Mutating a 66-residue minibinder against a 4-fold beta flower domain-containing protein

Target sequence: MTTLYNQQGRAIAYISDDNGSIYLYNGKPVAWLSDDNVYAYNGRYLGWIYNDWFYDRNGRPKFFTENSTGGPARPARAARPARSARTARPARSAREARPAKPARSLTWSILPDEEYFSQ

Starting binder sequence: DRYFEYSQRKRRKNLEEELKAAGKGEAAVQKALDKRDKVVAEAKAKYGGNEDLKEEMYAYIRKNLQ

The two are predicted to dock like this:
């Protein structure tokens, strides 16, 4: 798995190795990947990935991984919690049309962690 | 690992684009991409297939591509 860490270095979510879906550590599926783009299950465009940084729709970094480079200074990572059993993934709704990507910022996203996935 | 493979493919493409934007010639770009391909293959051979070593695999790649 690959872990998504927030600005405080807390493990918030992870990417499944077998299907590319994003789960909270309580096992709830919250997003999925299509190429470098992040979508909610209702099809809402959430943001995008560059060099393992996860950006919000405004080009501000929200999450980093163990392999992220080229963004803001990476915080120290806290220990990952244990993963709870995953619940069933919803059907994927039709993707929202992807807007043009803005320039990458070094200013962290203002979105709270859970609100990134519910935009 | 689907995300690892996706990530390495995209980072390879990003490297190519960055080098071309910096004015590097085709041979220099290809040499850098070949080096990246070699380092990724080495990391997978040494650490691949073991979830407990995934952090070490990422660290190996970062260290050898600095």
């Amino acid at each position: 798995m690959t872990t998504l860490y927030n600005q405080q270095g807390r493990a918030i979510a992870y990417i499944s190795d077998d299907n590319g879906s994003i789960y909270l550590y309580n096992g709830k599926p919250v997003a999925w990947l299509s190429d470098d783009n992040v979508y909610a299950y209702n099809g809402r465009y959430l943001g995008w990935i560059y060099n393992d940084w996860f950006y919000d729709r405004n080009g501000r970094p929200k999450f980093f991984t163990e392999n992220s480079t080229g963004g803001p200074a990476r915080p120290a990572r806290a220990a990952r919690p244990a993963r709870s059993a995953r619940t069933a993934r919803p059907a994927r709704s039709a993707r929202e049309a992807r807007p043009a990507k803005p320039a990458r910022s070094l200013t962290w996203s203002i979105l709270p962690d859970e609100e990134y996935f519910s935009q | 690992d689907r995300y690892f493979e996706y990530s390495q493919r995209k980072r390879r493409k990003n490297l190519e684009e960055e080098l071309k934007a910096a004015g590097k010639g085709e041979a220099a770009v290809q040499k850098a991409l070949d080096k990246r391909d070699k380092v990724v293959a080495e990391a997978k051979a040494k650490y691949g297939g073991n979830e407990d070593l995934k952090e070490e695999m990422y660290a190996y790649i970062r260290k050898n591509l600095q």

The site on this 4-fold beta flower domain-containing protein spans strands and loops. In the binder's helix 1, Y3 rests against target T2, I15, L33 and F54, Y6 and K10 meet the acidic loop around target D35, and S7, R11, N14 and E18 hydrogen-bond along target Y50 to D52. Helix 3 and the loop before it face target M1, E66, N67 and nearby arginines. All structures and binding effects described here are computed predictions, not experimental measurements.

The first candidate carries Y3F and Y6R, both in helix 1. Relative to the starting design, the pair seems to disfavor complex formation. Without its hydroxyl, position 3 loses its hydrogen bond to target D52, and it also parts from target F54. R6 replaces an aromatic ring with a salt bridge to target D36 and a hydrogen bond to the target D35 backbone. The matching charges apparently do not make up for the losses, though either mutation could be responsible.

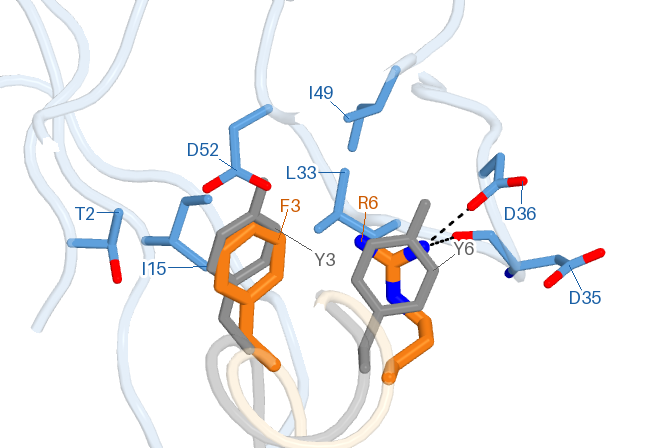
Y3F and Y6R near target I15, L33, D35, D36 and D52, with old side chains gray, new ones orange and target residues blue. Each close-up shows one of several predicted models, with close polar atoms joined by dashes; the text counts only contacts that most of the models share.

The next candidate carries Y6F and R11Q in helix 1. There is reason to expect that they make binding stronger. F6 lies against target D35 and D36 as the tyrosine did. Q11 swaps the arginine's salt bridge to target D52 for a hydrogen bond and still bonds to the target N67 backbone, while binder S7 and Q8 gain hydrogen bonds to N67. A smaller amide may let this polar surface fit more closely. Both mutations enter the running best.

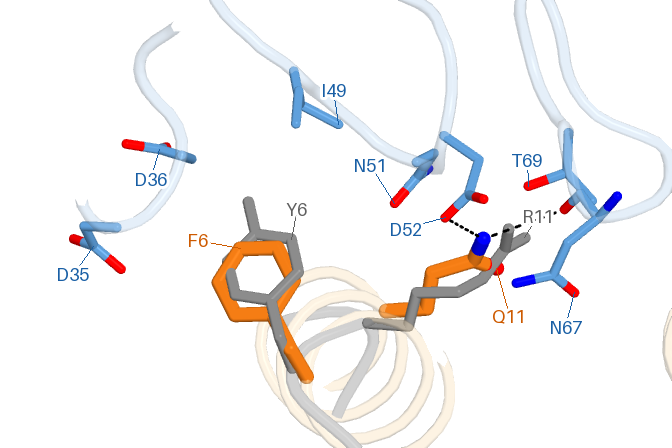
R11Q and Y6F with target D35, D36, N51, D52 and N67.

The short version for E51D in the loop and E55D in helix 3: likely no change in predicted binding. D55 keeps the hydrogen bond to target Y5 and the salt bridge to target R77, and now pairs with target R80 too. D51 loses its hydrogen bond to the target M1 backbone and remains near the like charge of target D17. A gain and a loss may cancel, and neither mutation is kept.

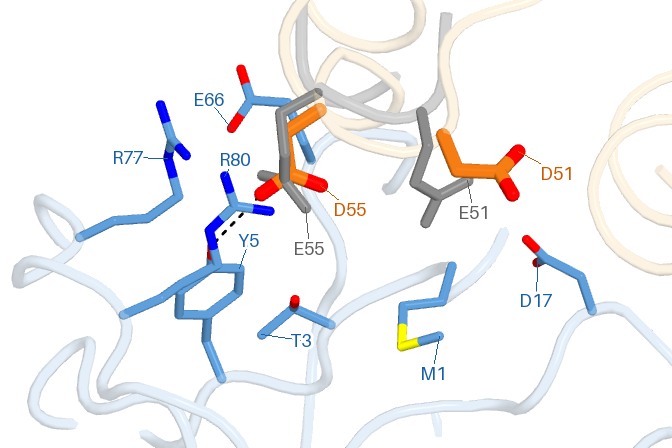
E55D and E51D with target M1, Y5, D17, R77 and R80.

Relative to the running best, D1N at the N-terminus with N14R in helix 1 is predicted to strongly disfavor complex formation. N1 removes a negative charge beside target D17. R14 still leans on target Y50 but loses the hydrogen bond to target N51, and binder Q8 and Q11 lose their bonds to target N67. The long arginine may unsettle this polar network.

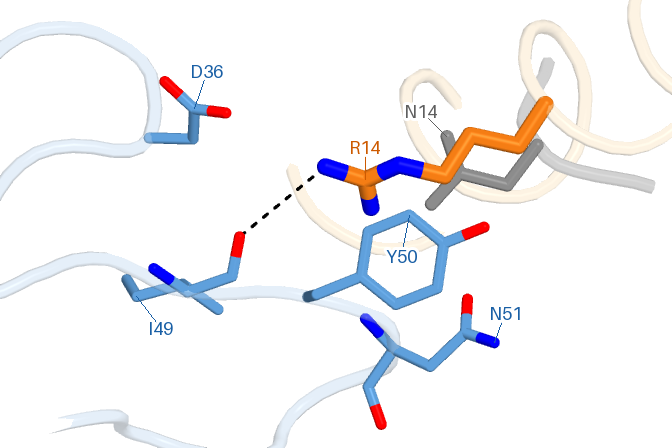
N14R with target D36, I49, Y50 and N51.

There is reason to expect that E18D in helix 1 with R62Y in helix 3 makes binding weaker. The shorter D18 only grazes target Y50, where glutamate made a hydrogen bond. Y62 stays against target T69 and R74 but gives up the arginine's salt bridge and backbone hydrogen bond to target E66. Either site could account for the decline.

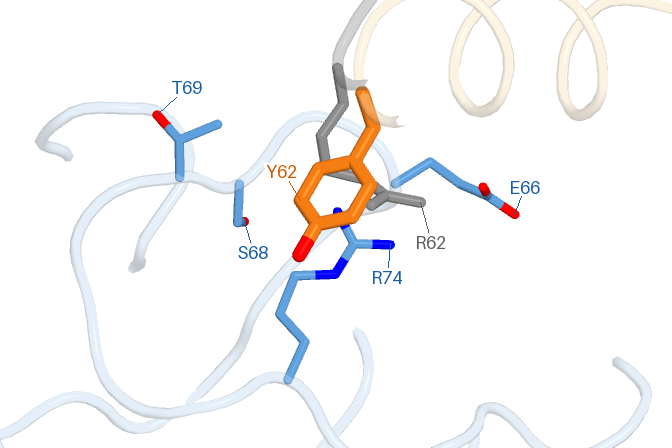
R62Y with target E66, S68, T69 and R74.

The short version for D1Y with I61Q in helix 3: likely worse binding, as modelled. Y1 gains a backbone hydrogen bond with target D17 and settles against target N19, G20 and L33. Position 61 hardly reaches target N67 in either form. Meanwhile binder K54, E55 and Y58 lose contacts with target M1, Y5 and T2 respectively, so a looser helix 3 may outweigh what the new ring adds.

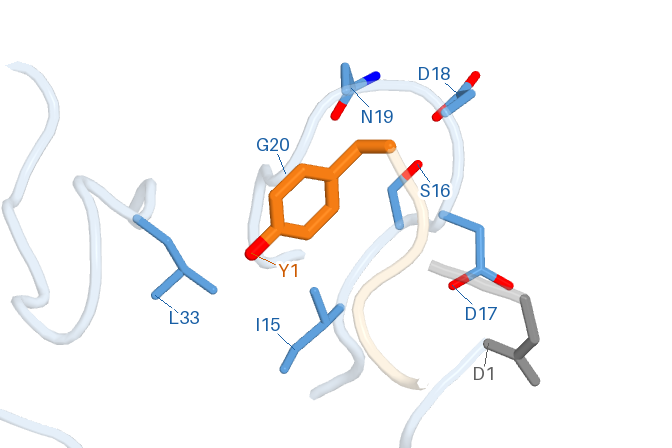
D1Y with target D17, N19, G20 and L33, the old binder laid onto the new pose.

Relative to the running best, R2K with Y3H, early in helix 1, seems to leave predicted complex formation unaffected. K2 touches target D18 without the arginine's hydrogen bond to its backbone. H3 loses target L33 but keeps T2, I15 and the hydrogen bond to target D52, and adds a bond to target N19. A smaller, polar ring appears able to do much of the tyrosine's job. Neither mutation is carried forward.

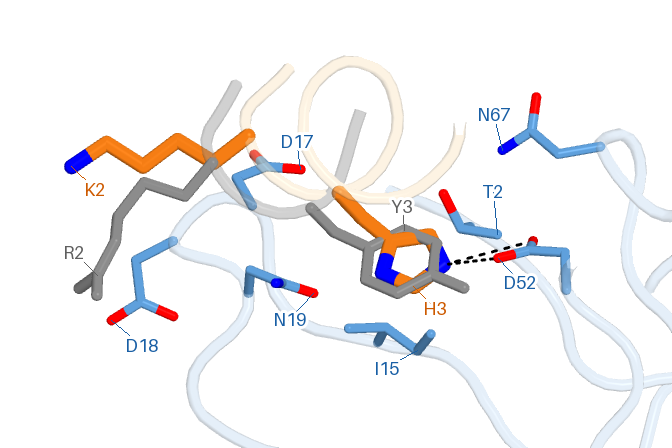
Y3H and R2K with target T2, I15, D18, N19 and D52.

There is reason to expect that Y3F with R62Q weakens binding. F3 keeps the ring's contacts and adds target F54, but cannot hydrogen-bond to target D52. Q62 exchanges the arginine's hold on target E66 for hydrogen bonds to target R74 and the S68 backbone, and binder E55 loses target Y5 and R80. The cost could lie in the missing hydroxyl, the rearranged helix 3 contacts, or both.

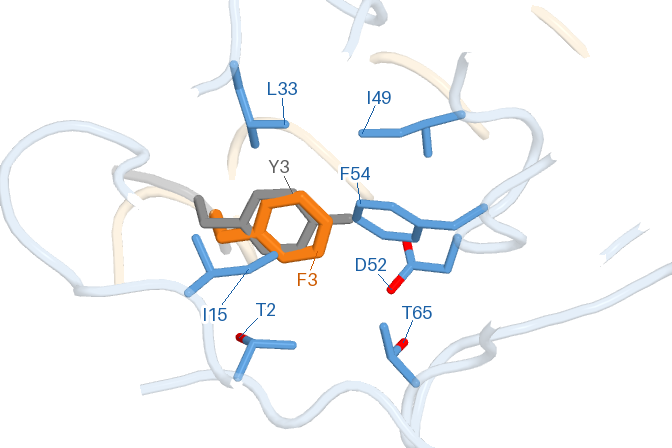
Y3F with target T2, I15, L33, D52 and F54.

The short version for F6D with N14Q: predicted binding is likely far worse. This candidate cannot be placed reliably on the target, so its contacts offer no explanation. In the running best, F6 covers target D35 and D36, where another carboxylate would plausibly be repelled, and N14 bonds to target N51 at a spacing that a longer amide may not match.

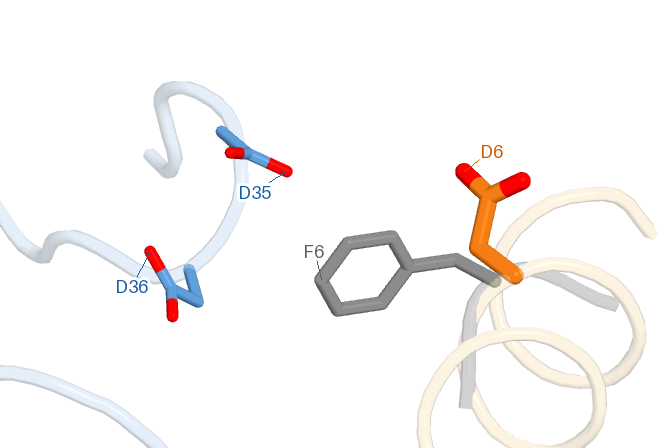
F6D with target D35 and D36, the variant laid onto the earlier design's pose.

Relative to the running best, D1Q with E18D seems to disfavor complex formation in the model. Q1 sheds the like charge near target D17 but makes little contact, and D18 this time keeps the hydrogen bond to target Y50. These local contacts do not explain the result. Farther away, binder E51 and K54 lose contacts with target M1, and E55 loses its bond to target Y5.

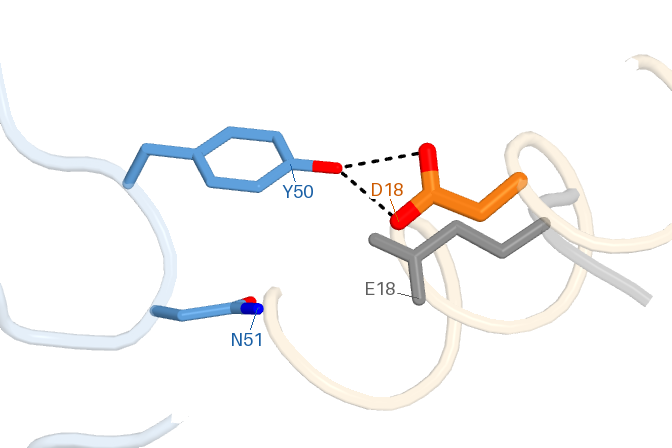
E18D with target Y50 and N51.

There is reason to expect that F6H with E55Y makes binding weaker. H6 hydrogen-bonds to target D36 in place of the phenyl ring's broader contact with the acidic loop. Y55 bonds to target T3 and lies against target E66 and R80, but forfeits the bond to target Y5 and the salt bridge to target R77. Removing an acid from beside the target's arginines is a plausible cost, though position 6 may contribute.

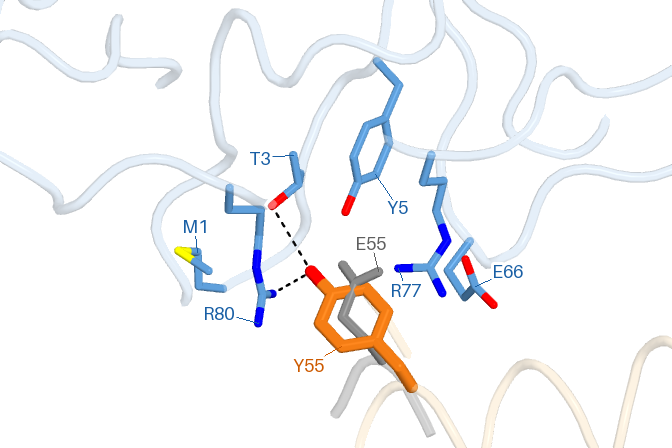
E55Y with target T3, Y5, E66, R77 and R80.

The short version for R2S with N14Q: expect much worse binding. S2 loses the hydrogen bond to the target D18 backbone and only brushes target D17. Q14 stays on target Y50 but bonds to the backbone of target N51 instead of its side chain, and binder Q8 loses its bond to target N67. These shifts look modest for so large a drop, but the recurrence of position 14 suggests that asparagine's exact reach matters.

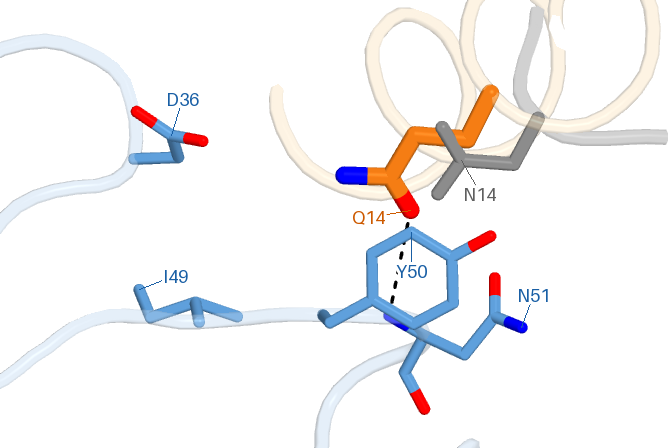
N14Q with target D36, I49, Y50 and N51.

Relative to the running best, F6V with N14Y is predicted to disfavor complex formation sharply. No dependable arrangement of the complex emerges, so the reasons are inferred from the earlier contacts. Valine offers less surface to target D35 and D36 and suits a helix less well, while a bulky tyrosine is unlikely to reproduce the asparagine's bond to target N51.

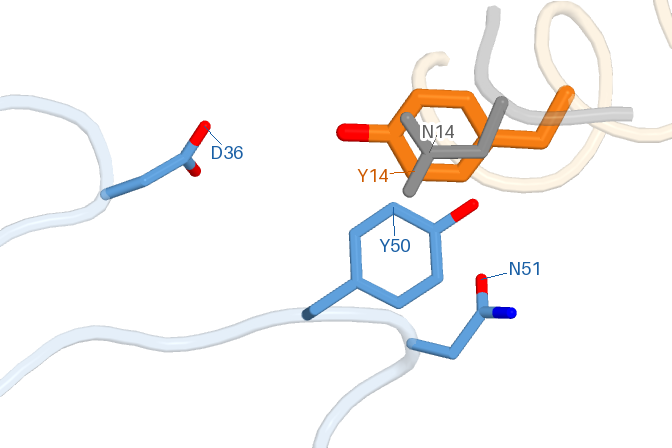
N14Y with target D36, Y50 and N51.

There is reason to expect that L53D, in the loop before helix 3, together with E55D makes binding stronger. L53 had no lasting contact with the target, whereas D53 forms a salt bridge with target R80. D55 pairs with target R77 and R80 and keeps the hydrogen bond to target Y5. The acids appear to complement this basic patch. Since E55D brought no net gain alongside E51D, D53 or the combination may be what counts. Both mutations join the running best.

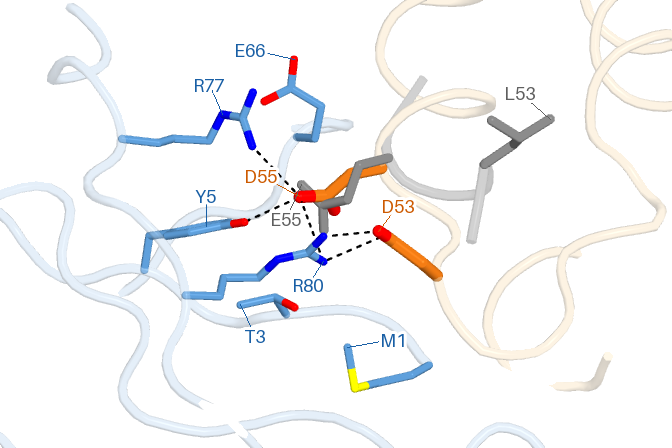
E55D and L53D with target Y5, E66, R77 and R80.

The short version for D1N with R62Y: likely no change in computed binding. N1 removes the like charge near target D17. Y62 loses the bonds to target E66 but rests on target T69 and R74 without the arginine's repulsion from R74, which may balance out. Neither mutation is kept. Their tolerance here hints that N14R and E18D drove the earlier declines, although the surrounding design has since changed.

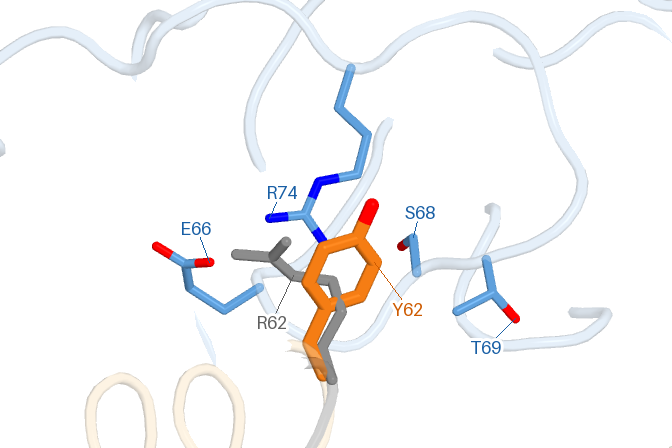
R62Y with target E66, S68, T69 and R74.

Relative to the running best, R2K with K54M in helix 3 seems to favor complex formation in the model. K2 keeps a backbone hydrogen bond with target D17 and adds contact with target D18. M54 gives up the lysine's salt bridge to target D17, retains the backbone bond with target M1, and nestles against that methionine. Binder Y3 also reaches target F54. The added nonpolar contact may explain the gain, though neither mutation is tested alone. Both are carried forward.

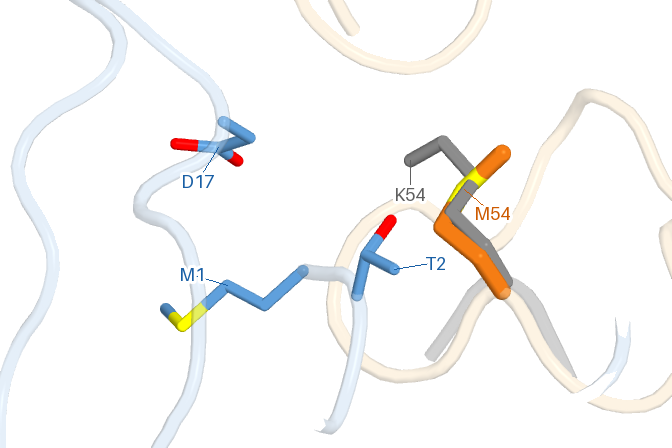
K54M with target M1, T2 and D17.

There is reason to expect that Y3A with D55K makes binding much weaker. The modelled complex is too uncertain to read contacts from. Alanine removes the ring that lay against target T2, I15, L33, D52 and F54, and lysine puts a positive charge where aspartate paired with target R77 and R80. Either could plausibly be very disruptive.

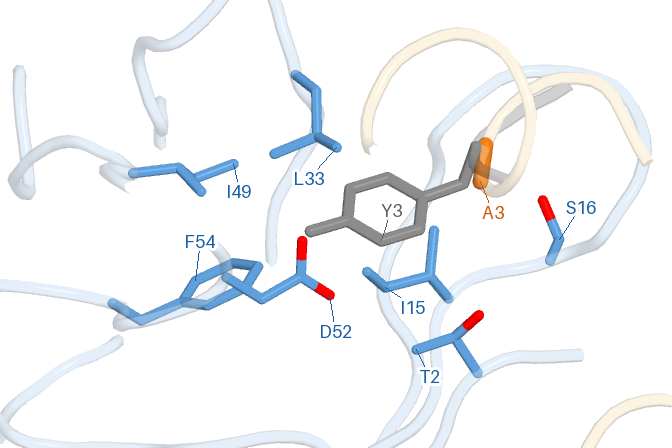
Y3A with target T2, I15, L33, D52 and F54, the variant laid onto the earlier design's pose.

The short version for D1E with Y3F: predicted binding likely stays the same. E1 drifts away from target M1 and D17, and binder K2 loses its backbone bond with D17. F3 loses the hydrogen bond to target D52 but preserves all the ring's other contacts. This suggests that the ring matters more than the hydroxyl, and that the earlier Y3F candidates may have suffered mainly from Y6R and R62Q. The running best is unchanged.

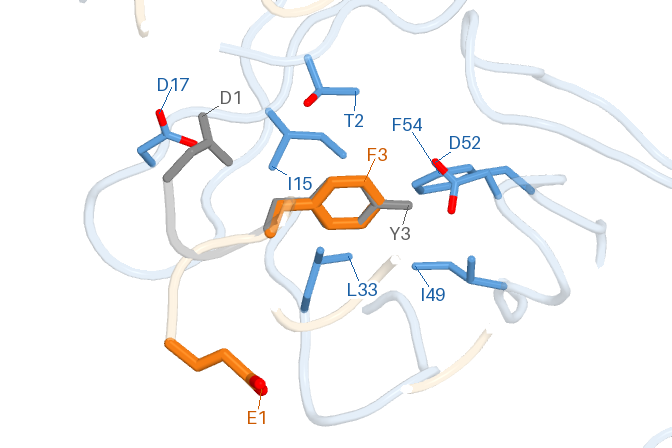
Y3F and D1E with target T2, I15, D17, L33, D52 and F54.

Relative to the running best, E18L with D53W is predicted to disfavor complex formation. L18 cannot hydrogen-bond to target Y50, W53 cannot form the salt bridge with target R80, and neither finds a stable contact in exchange. Binder K10 also loses its salt bridge to target D35. Hydrophobic side chains appear to be poor substitutes for these acids, though their separate effects are unknown.

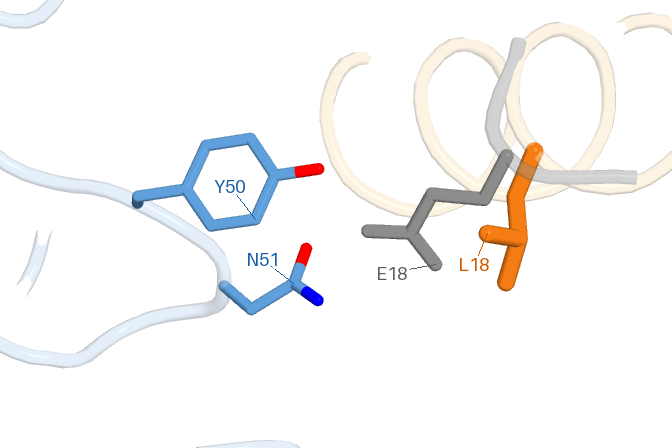
E18L with target Y50 and N51.

The best design overall carries R2K, Y6F, R11Q, L53D, K54M and E55D. It is predicted to bind far better than the starting design, and its interface is modelled with confidence.

Final binder sequence: DKYFEFSQRKQRKNLEEELKAAGKGEAAVQKALDKRDKVVAEAKAKYGGNEDDMDEMYAYIRKNLQ

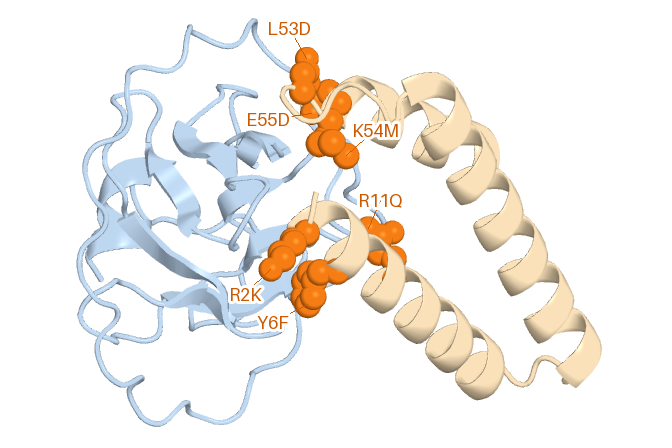
The whole final complex, with the target pale blue, the binder pale orange and side chains that differ from the start as orange spheres.

Along helix 1, the predictions favor a ring at position 3 against target T2, I15 and their neighbors, with tyrosine retained and phenylalanine or histidine tolerated in some pairings. They favor F6 over target D35 and D36, with K10 pairing with D35, and neutral hydrogen-bonding side chains, S7 and Q11, toward target D52 and N67. Asparagine is preferred at position 14, against target Y50 and N51, and glutamate at position 18, reaching Y50.

Around helix 3, the predictions favor aspartates at positions 53 and 55 for the basic patch at target R77 and R80, and methionine at position 54 against target M1. Binder Y58 and R62 complete the interface near target E66, although tyrosine can be tolerated at 62.

The clearest thing to avoid is replacing binder N14, since every candidate that does so is predicted to bind far worse. The predictions also discourage removing the ring at 3, putting charged, polar or small residues in place of F6, shortening or removing the acid at 18, and giving up the acids at 53 and 55. Because every candidate changes two positions, these preferences are inferences from pairs of mutations.